Researcher: The target is a bacterial cyclase, possibly a single domain of it: MIANLVAVAIRASREVVIEAPPEVIVEALADMDAVPSWSSVHKRVEVVDTYSDGRPHHVKVTIKVAGIVDTELLEYHWGPDWVVWDAAKTAQQHGQHGEYNLRREDNDKTRVRFTLTVEPSAPLPAFWVNIARKKILHAATEGLRKQVVGRRRFTSG

The starting binder is a nanobody: QVQLVESGGGMVQPGGSLRLSCAASGFRFFLLGMSWVRRAPGKGPEWVSTIDEVGDSTDYADSVKGRFTISRDNAKNTLYLQMNSLKPEDTALYYCAKIYGYWRPRISYWGQGTQVTVSS

This is the structural model for those sequences.
Amino acid sequence: MIANLVAVAIRASREVVIEAPPEVIVEALADMDAVPSWSSVHKRVEVVDTYSDGRPHHVKVTIKVAGIVDTELLEYHWGPDWVVWDAAKTAQQHGQHGEYNLRREDNDKTRVRFTLTVEPSAPLPAFWVNIARKKILHAATEGLRKQVVGRRRFTSG
Amino acid sequence: QVQLVESGGGMVQPGGSLRLSCAASGFRFFLLGMSWVRRAPGKGPEWVSTIDEVGDSTDYADSVKGRFTISRDNAKNTLYLQMNSLKPEDTALYYCAKIYGYWRPRISYWGQGTQVTVSS
């Protein structure tokens, strides 16, 4: 049986409410050395260089999702309540754009929207794309939430 | 280098139609949402329309809804704005814009604009 193939773009998006203000969440996202500890899809993360304020600018990542491994060079841009990145071409993809968008809901809660769009270098089976999407979204939302909430409990304790 | 080049503007009588184009280069066009923004003489920028990365979601300012249609051709790296039933109030310099964001789209780059003039 030939599986249905996904077209040119793969999109994934999800919202989560995290019990922290936006600035704490942005700091957690900037802590690139910690990413492999909270994101099951990130196997290695290396900051290549930074902006003058110390924010990561270029970051090399190795991801593994549903058996596919890709090593990517990401260029990050940072704001007070948003983070965006673009990936250079690899053997697995022609490009990638990702965003975290944050909206404060009160002093200790933030609504977080993760969005990722990937242009794969070849069509992929729909069932694989569905599995990969779920794994990526879980890591990017619940994984981040657990990291942020866990750091606050440890720091305050 | 990011480049956005608008074209297709011109002078047209009320009730007429124009189709604007925006040729994009220097980035992976297909990965980003795009917007049209216009600036009437002596006025600040006014958002006109937004389209998502794949063309599945579109949104319009109330003043153009039903008359304007945004579209994109990702194979040609081109954004379009079909403008029908044009009114003198639509007279403006029209820009395409590369955007980021979700709740509050942010413009990361603008083109030079193309002039649309609607007069009898």
């Amino acid at each position: 049986m030939i599986a249905n193939l996904v077209a040119v773009a793969i999109r994934a998006s999800r919202e989560v409410v995290i019990e922290a203000p936006p600035e704490v969440i942005v700091e957690a996202l900037a802590d690139m050395d910690a990413v492999p500890s909270w994101s099951s899809v990130h196997k290695r993360v290396e900051v290549v260089d930074t902006y003058s304020d110390g924010r990561p600018h270029h970051v090399k990542v190795t991801i593994k999702v549903a058996g596919i491994v890709d090593t990517e060079l990401l260029e990050y841009h940072w704001g007070p309540d948003w983070v965006v990145w673009d990936a250079a071409k690899t053997a697995q993809q022609h490009g990638q754009h990702g965003e975290y968008n944050l909206r404060r809901e009160d002093n200790d809660k933030t609504r977080v929207r993760f969005t990722l769009t990937v242009e794969p270098s070849a069509p992929l089976p729909a069932f694989w794309v569905n599995i990969a999407r779920k794994k990526i979204l879980h890591a990017a939302t619940e994984g981040l939430r657990k990291q942020v909430v866990g750091r606050r409990r440890f720091t305050s304790g | 280098q990011v480049q956005l080049v608008e074209s297709g503007g011109g002078m047209v009588q009320p009730g007429g139609s124009l189709r604007l184009s925006c040729a994009a280069s220097g980035f992976r066009f297909f990965l980003l949402g795009m917007s049209w923004v216009r600036r009437a003489p002596g006025k600040g920028p006014e958002w006109v329309s937004t389209i998502d990365e794949v063309g599945d979601s579109t949104d319009y300012a109330d003043s153009v809804k039903g008359r304007f249609t945004i579209s994109r051709d990702n194979a040609k790296n081109t954004l379009y704005l079909q403008m029908n039933s044009l009114k003198p109030e639509d007279t403006a310099l029209y820009y395409c814009a590369k955007i980021y964001g979700y709740w509050r789209p942010r413009i990361s780059y603008w083109g030079q604009g193309t002039q649309v003039t609607v007069s009898s």

Where do they meet?

Modeller: Mostly on the target's strands. The binder's CDR1 loop lies by target His97 and Glu119, CDR2 meets target Arg11, and CDR3 reaches across target Trp82, Glu99, Asn101 and Arg113. Numbering is sequential along each chain, with no antibody scheme. All structures and binding outcomes here are computed, and none has been measured.

Researcher: Binder Leu32 rests against target His97. Is Leu32 to Asp likely to reinforce the interaction?

Modeller: No, it is predicted to undermine it severely. The variant has no reliable placement on the target, perhaps because a short, charged side chain cannot replace nonpolar contact with the histidine ring.

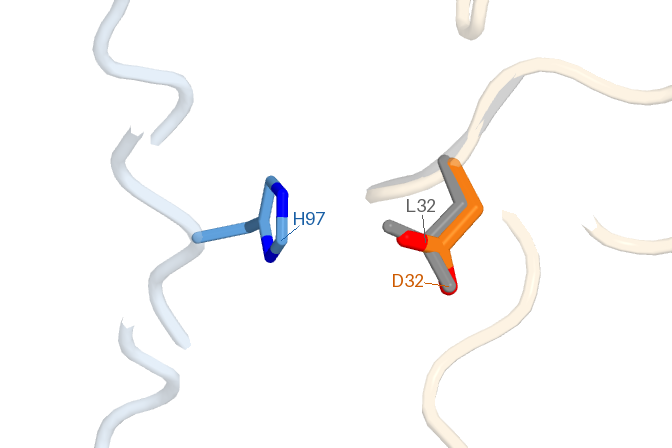
Leu32 to Asp near target His97, overlaid on the earlier pose, with the old side chain gray, the new orange and target residues blue. Only one of the repeated predictions is pictured each time, with dashes for its possible hydrogen bonds; the text goes by what most predictions agree on, which may be fewer bonds.

Researcher: Binder Trp103 lies against target Asn101, Leu102, Arg103, Arg111 and Arg113. Does Trp103 to Ser improve binding, or is it a liability?

Modeller: It's a major predicted liability, and no convincing complex emerges. Serine probably cannot cover the surface that the broad indole ring does.

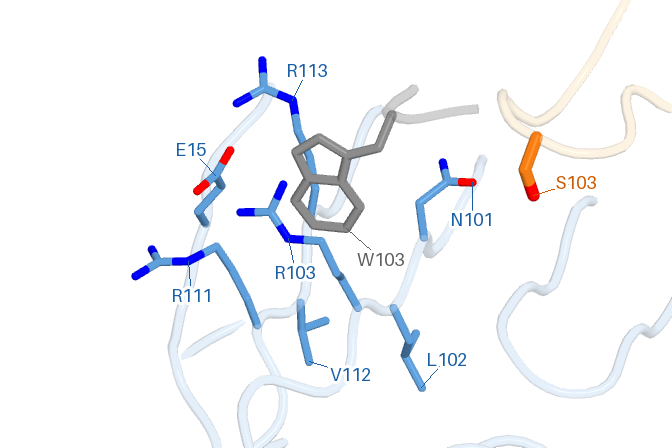
Trp103 to Ser, overlaid on the earlier pose, with target Asn101, Arg103, Arg111 and Arg113.

Researcher: Binder Phe30 contacts target Val8, Ala9 and Glu119. Characterise the outcome of Phe30 to Ser.

Modeller: Predicted binding improves, so this becomes the working design, on which further mutations are made. Ser30 only grazes target Ala9, Thr117 and Glu119, but binder Arg28 gains packing with target His94, and binder Glu53 with target Arg11. Removing the ring may let these residues settle closer.

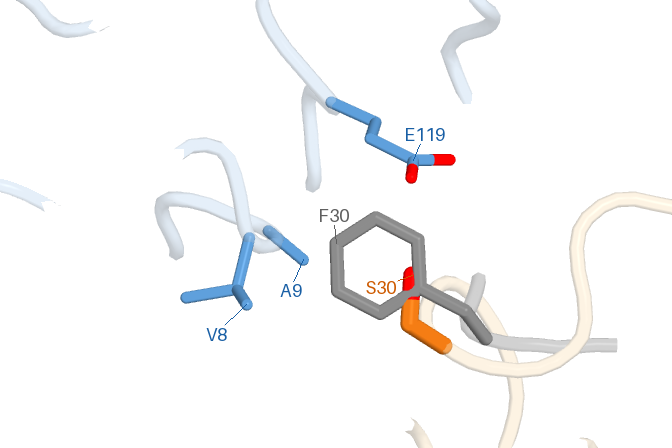
Phe30 to Ser with target Val8, Ala9 and Glu119.

Researcher: Binder Gly101 hydrogen-bonds through its backbone to target Glu99. Would Gly101 to Ala strengthen the interaction?

Modeller: No, modelled binding is far weaker, with no dependable pose. There may be little room for even a methyl group, or the loop may need a backbone shape that favors glycine.

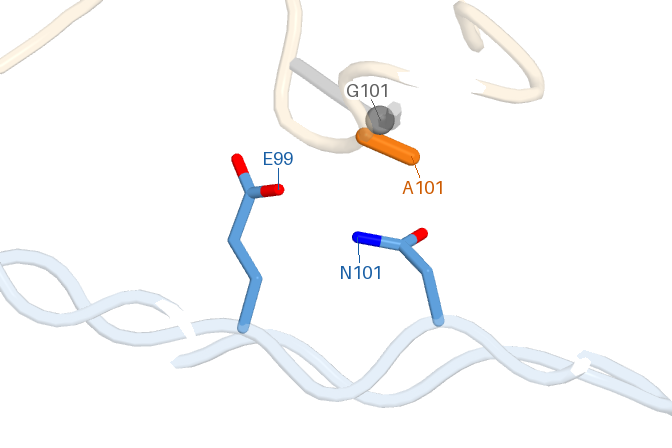
Gly101 to Ala with target Glu99 and Asn101.

Researcher: Binder Tyr102 leans on target Asn101 and Arg113, with a backbone hydrogen bond to the former, while binder Arg104 currently has no lasting contact. Do Tyr102 to Lys and Arg104 to His together help or hurt?

Modeller: They are predicted to hurt badly, leaving the binder's placement uncertain. Lysine might be repelled by target Arg113, but this round cannot separate the mutations.

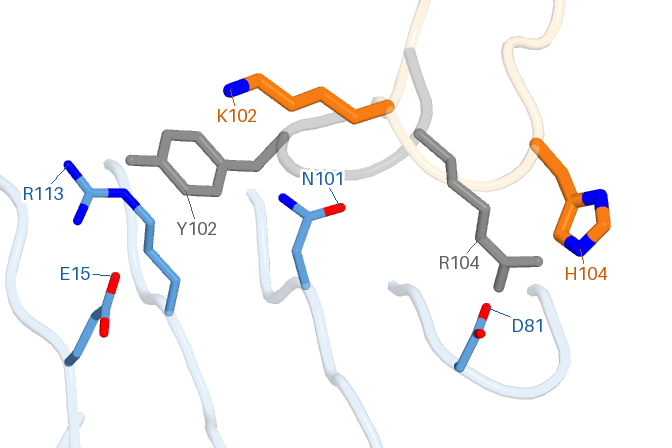
Tyr102 to Lys and Arg104 to His, overlaid on the earlier pose, with target Asp81, Asn101 and Arg113.

Researcher: How would you characterise Tyr102 to Asn alone, starting from those same contacts?

Modeller: Greatly impaired binding in the prediction, with no trustworthy pose. Asparagine could still offer a backbone hydrogen bond, so losing the ring's packing is the likelier cause.

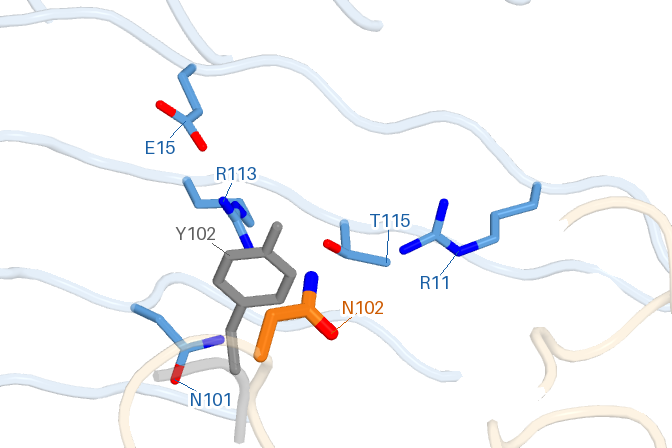
Tyr102 to Asn with target Arg11, Asn101 and Arg113.

Researcher: Binder Gly101 bonds to target Glu99, and binder Trp103 covers the patch around target Arg103. Are Gly101 to Tyr and Trp103 to Tyr likely to reinforce the interaction?

Modeller: No, the pair is expected to undermine it heavily, and no clear arrangement emerges. Crowding at the glycine would fit the alanine result, though shrinking the tryptophan may also matter.

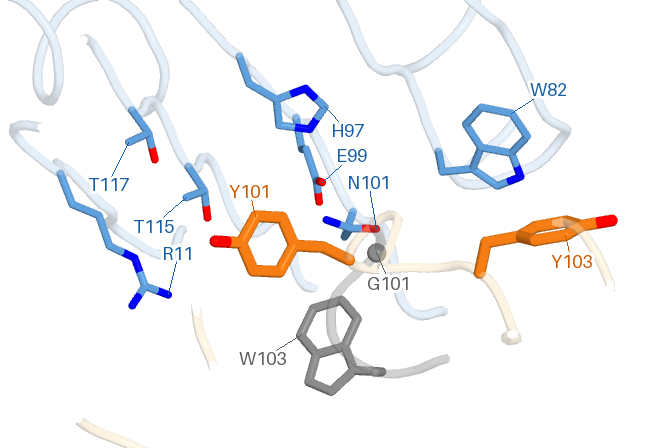
Gly101 to Tyr and Trp103 to Tyr, overlaid on the earlier pose, with target Trp82, Glu99 and Asn101.

Researcher: Binder Ser30 brushes target Ala9, Thr117 and Glu119. Is Ser30 to Asn an improvement or a liability?

Modeller: Neither; predicted binding is about the same, and serine stays. Asn30 skims target Ala9 and Glu119, and binder Leu31 gains contact with that glutamate. Either small polar residue seems acceptable here.

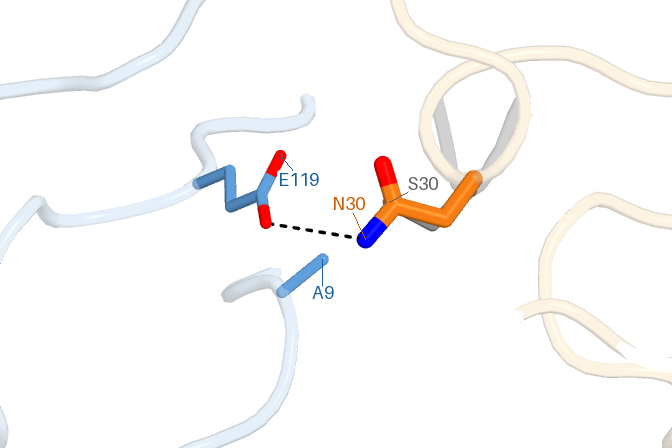
Ser30 to Asn with target Ala9 and Glu119.

Researcher: Binder Asp52 and Glu53 both form salt bridges with target Arg11. Glu53 also packs against it and hydrogen-bonds to target Thr117. Characterise Asp52 to Gln with Glu53 to Pro.

Modeller: Computed binding improves, and both join the working design. Gln52 hydrogen-bonds to target Arg11, and Pro53 rests against it. Binder Leu31 gains contact with target Glu119, and binder Val54 with target Ala9. Exposed salt bridges often contribute little, and proline may steady the loop, but neither mutation can be credited alone.

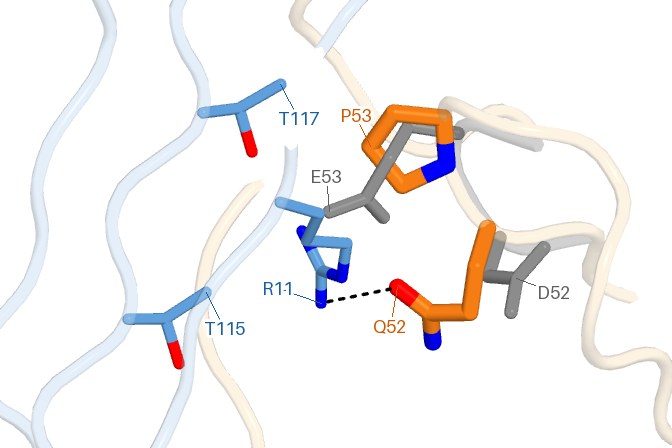
Asp52 to Gln and Glu53 to Pro with target Arg11, Thr115 and Thr117.

Researcher: Binder Arg28 lies against target His94 and forms a salt bridge with target Glu119. Is Arg28 to Gly likely to reinforce binding?

Modeller: No, a large loss is predicted. Glycine holds no consistent contact, and binder Leu31 loses its own with target Glu119. The arginine probably anchors this end of CDR1.

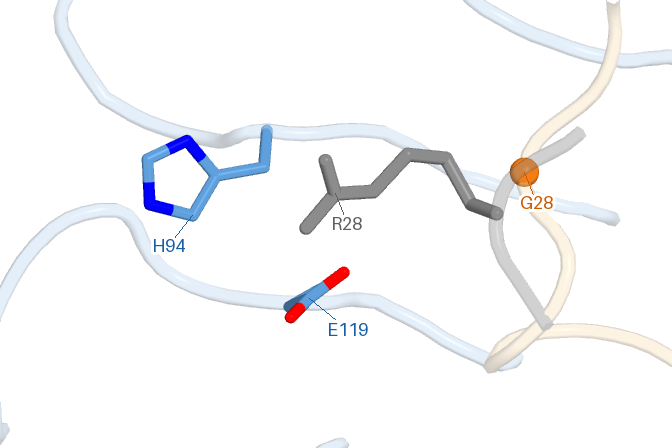
Arg28 to Gly with target His94 and Glu119.

Researcher: Binder Leu32 still touches target His97. Does Leu32 to Phe help or hinder?

Modeller: It improves predicted binding and is carried forward. Phe32 keeps that contact, and binder Val54 picks up packing with target Arg11. An aromatic face probably suits the histidine better than leucine does, and far better than aspartate.

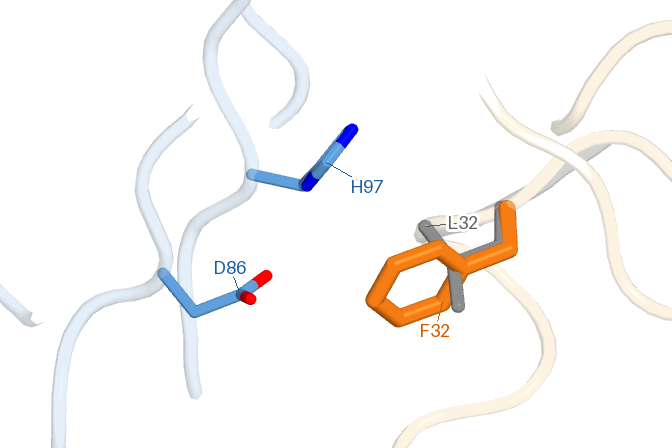
Leu32 to Phe with target Asp86 and His97.

Researcher: Binder Leu31 nestles among target Gly95, Gln96, Thr117, Val118 and Glu119, while binder Tyr102 meets target Asn101 and Arg113. What is the outcome of Leu31 to Ile with Tyr102 to Phe?

Modeller: Modelled binding is sharply impaired. Ile31 trades target Val118 for His97, Phe102 loses target Asn101, and binder Arg104 loses the salt bridge to target Asp81 that it has in the working design. Leucine's branching, tyrosine's hydroxyl or both may matter.

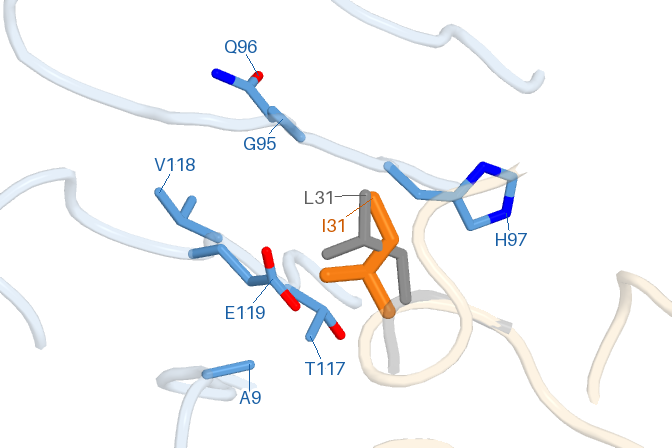
Leu31 to Ile with target Gly95, Gln96, His97, Thr117 and Val118.

Researcher: From those same contacts, would Leu31 to Trp with Tyr102 to Arg reinforce the interaction?

Modeller: No, it is predicted to be much weaker, without a credible pose. Tryptophan may overfill the leucine's space, or the new arginine may repel target Arg113.

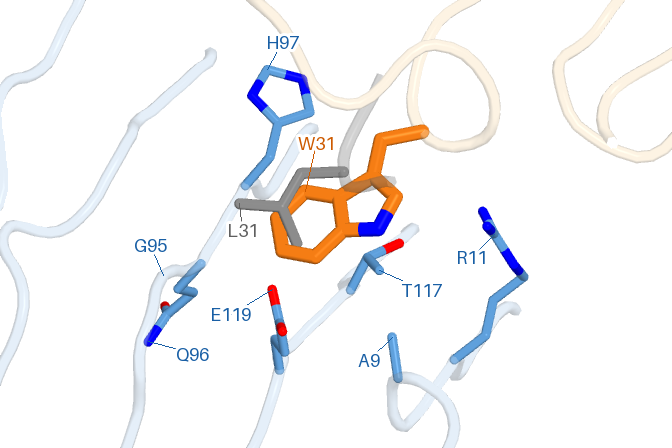
Leu31 to Trp with target Gly95, Gln96, His97 and Thr117.

Researcher: Binder Asp56 now forms a salt bridge with target Arg11. Is Asp56 to Tyr a benefit or a liability?

Modeller: A serious predicted liability, with the complex left unresolved. With the acids at binder positions 52 and 53 gone, this remaining charge pair may be especially valuable, though tyrosine's bulk could also interfere.

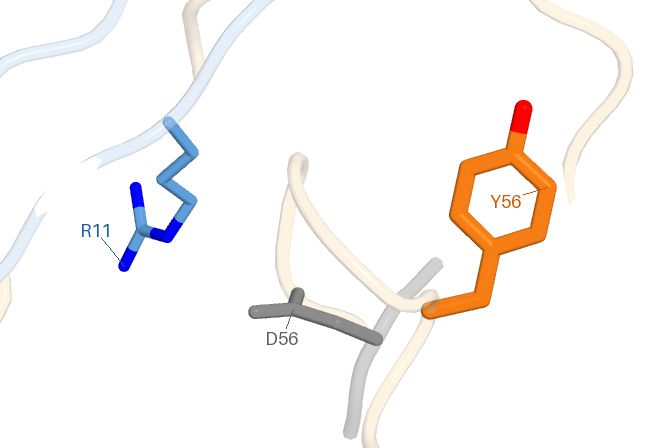
Asp56 to Tyr, overlaid on the earlier pose, with target Arg11.

Researcher: Binder Leu31 sits by target Gly95 and Thr117, and binder Trp103 by target Arg103, Arg111 and Arg113. Characterise Leu31 to Lys with Trp103 to Ser.

Modeller: Expected binding falls steeply, and the binder cannot be placed reliably. The serine was damaging alone, so this says little about lysine.

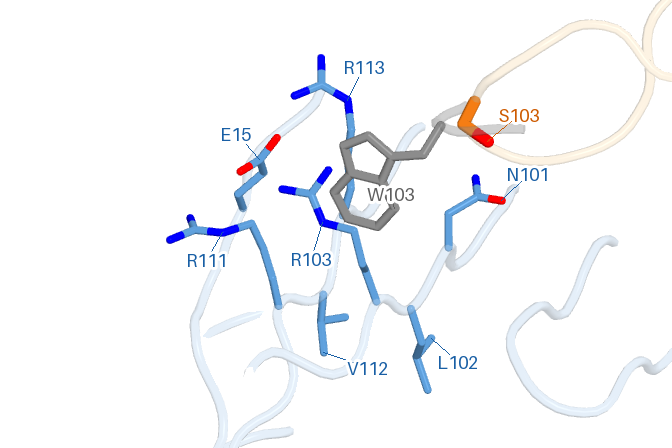
Trp103 to Ser, overlaid on the earlier pose, with target Asn101, Arg103, Arg111 and Arg113.

Researcher: Binder Gly101 still bonds to target Glu99, and binder Trp103 covers that arginine-rich patch. Are Gly101 to Arg and Trp103 to Asp likely to strengthen binding?

Modeller: No, they greatly undermine predicted binding. Binder Arg101 contacts target Trp82, Val84 and Glu99 and hydrogen-bonds to target Asn101, the only residue binder Asp103 still touches. Binder Tyr100 and Tyr102 gain backbone hydrogen bonds to target His97 and Glu99 respectively. However, Tyr102 loses its packing with target Asn101, as does binder Arg106 with target Trp82. The new contacts apparently cannot repay the lost packing.

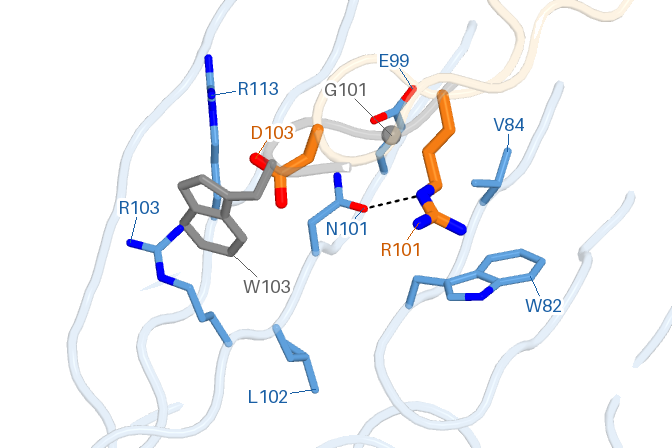
Gly101 to Arg and Trp103 to Asp with target Trp82, Glu99, Asn101 and Arg103.

Researcher: Binder Tyr102 rests on target Asn101 and Arg113. Does Tyr102 to Asp improve binding or harm it?

Modeller: It's a predicted liability, though not a drastic one. Asp102 forms salt bridges with target Arg11 and Arg113, packs against the latter and hydrogen-bonds to target Thr115. It also sits near the like charge of target Glu99 and loses target Asn101, which may outweigh those gains.

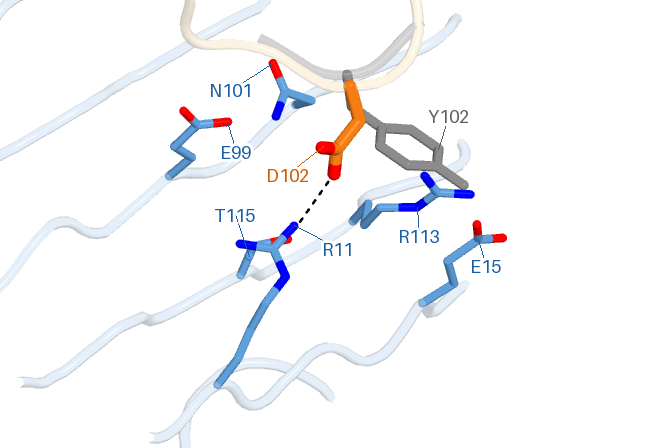
Tyr102 to Asp with target Arg11, Glu99, Asn101, Arg113 and Thr115.

Researcher: Binder Val54 touches target Ala9 and Arg11, and binder Tyr100 now lies against target Trp82. Characterise Val54 to Phe with Tyr100 to Trp.

Modeller: Computed binding is severely impaired, with no settled pose. Both mutations add bulk, so either could crowd the interface.

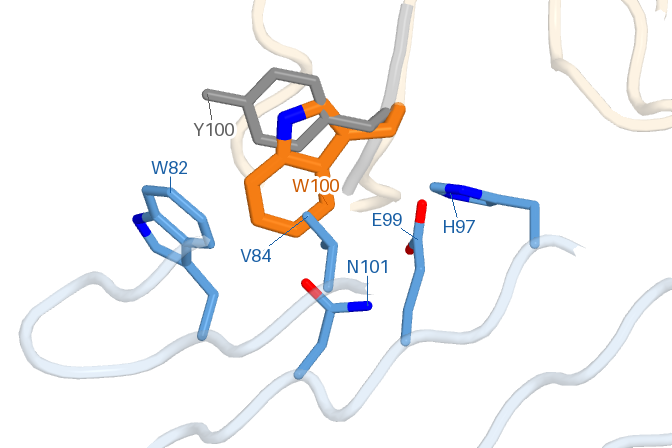
Tyr100 to Trp, overlaid on the earlier pose, with target Trp82, Val84 and His97.

Researcher: Which design ranks highest overall?

Modeller: The one carrying Phe30 to Ser, Leu32 to Phe, Asp52 to Gln and Glu53 to Pro. It has a confidently modelled interface and is predicted to bind far better than the start: QVQLVESGGGMVQPGGSLRLSCAASGFRFSLFGMSWVRRAPGKGPEWVSTIQPVGDSTDYADSVKGRFTISRDNAKNTLYLQMNSLKPEDTALYYCAKIYGYWRPRISYWGQGTQVTVSS

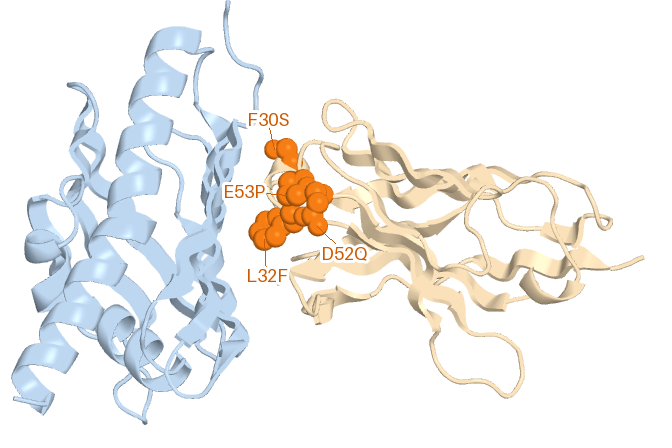
The final complex, with the target pale blue, the binder pale orange and side chains that differ from the start as orange spheres.

Researcher: What does this target want from a binder?

Modeller: In CDR3, the predictions favor glycine at 101, its backbone bonded to target Glu99, then tyrosine at 102 and tryptophan at 103 spread over target Asn101 and the nearby arginines. Binder Tyr100, Arg104 and Arg106 engage the patch at target Asp81 and Trp82, though none is varied alone.

In CDR1, they favor arginine at 28 for target Glu119, a small polar residue at 30 and phenylalanine at 32 against target His97. Leucine looks safest at 31, although its replacements all come in paired mutations. In CDR2, they favor surrounding target Arg11 with mixed chemistry: a hydrogen bond from Gln52, packing from Pro53 and Val54, and a negative charge from Asp56.

They disfavor adding a side chain at binder position 101, giving up the rings at 102 and 103, putting an acid at 32, or removing the charged residues at 28 and 56. On this surface, new charge pairs do not necessarily make up for a lost aromatic fit.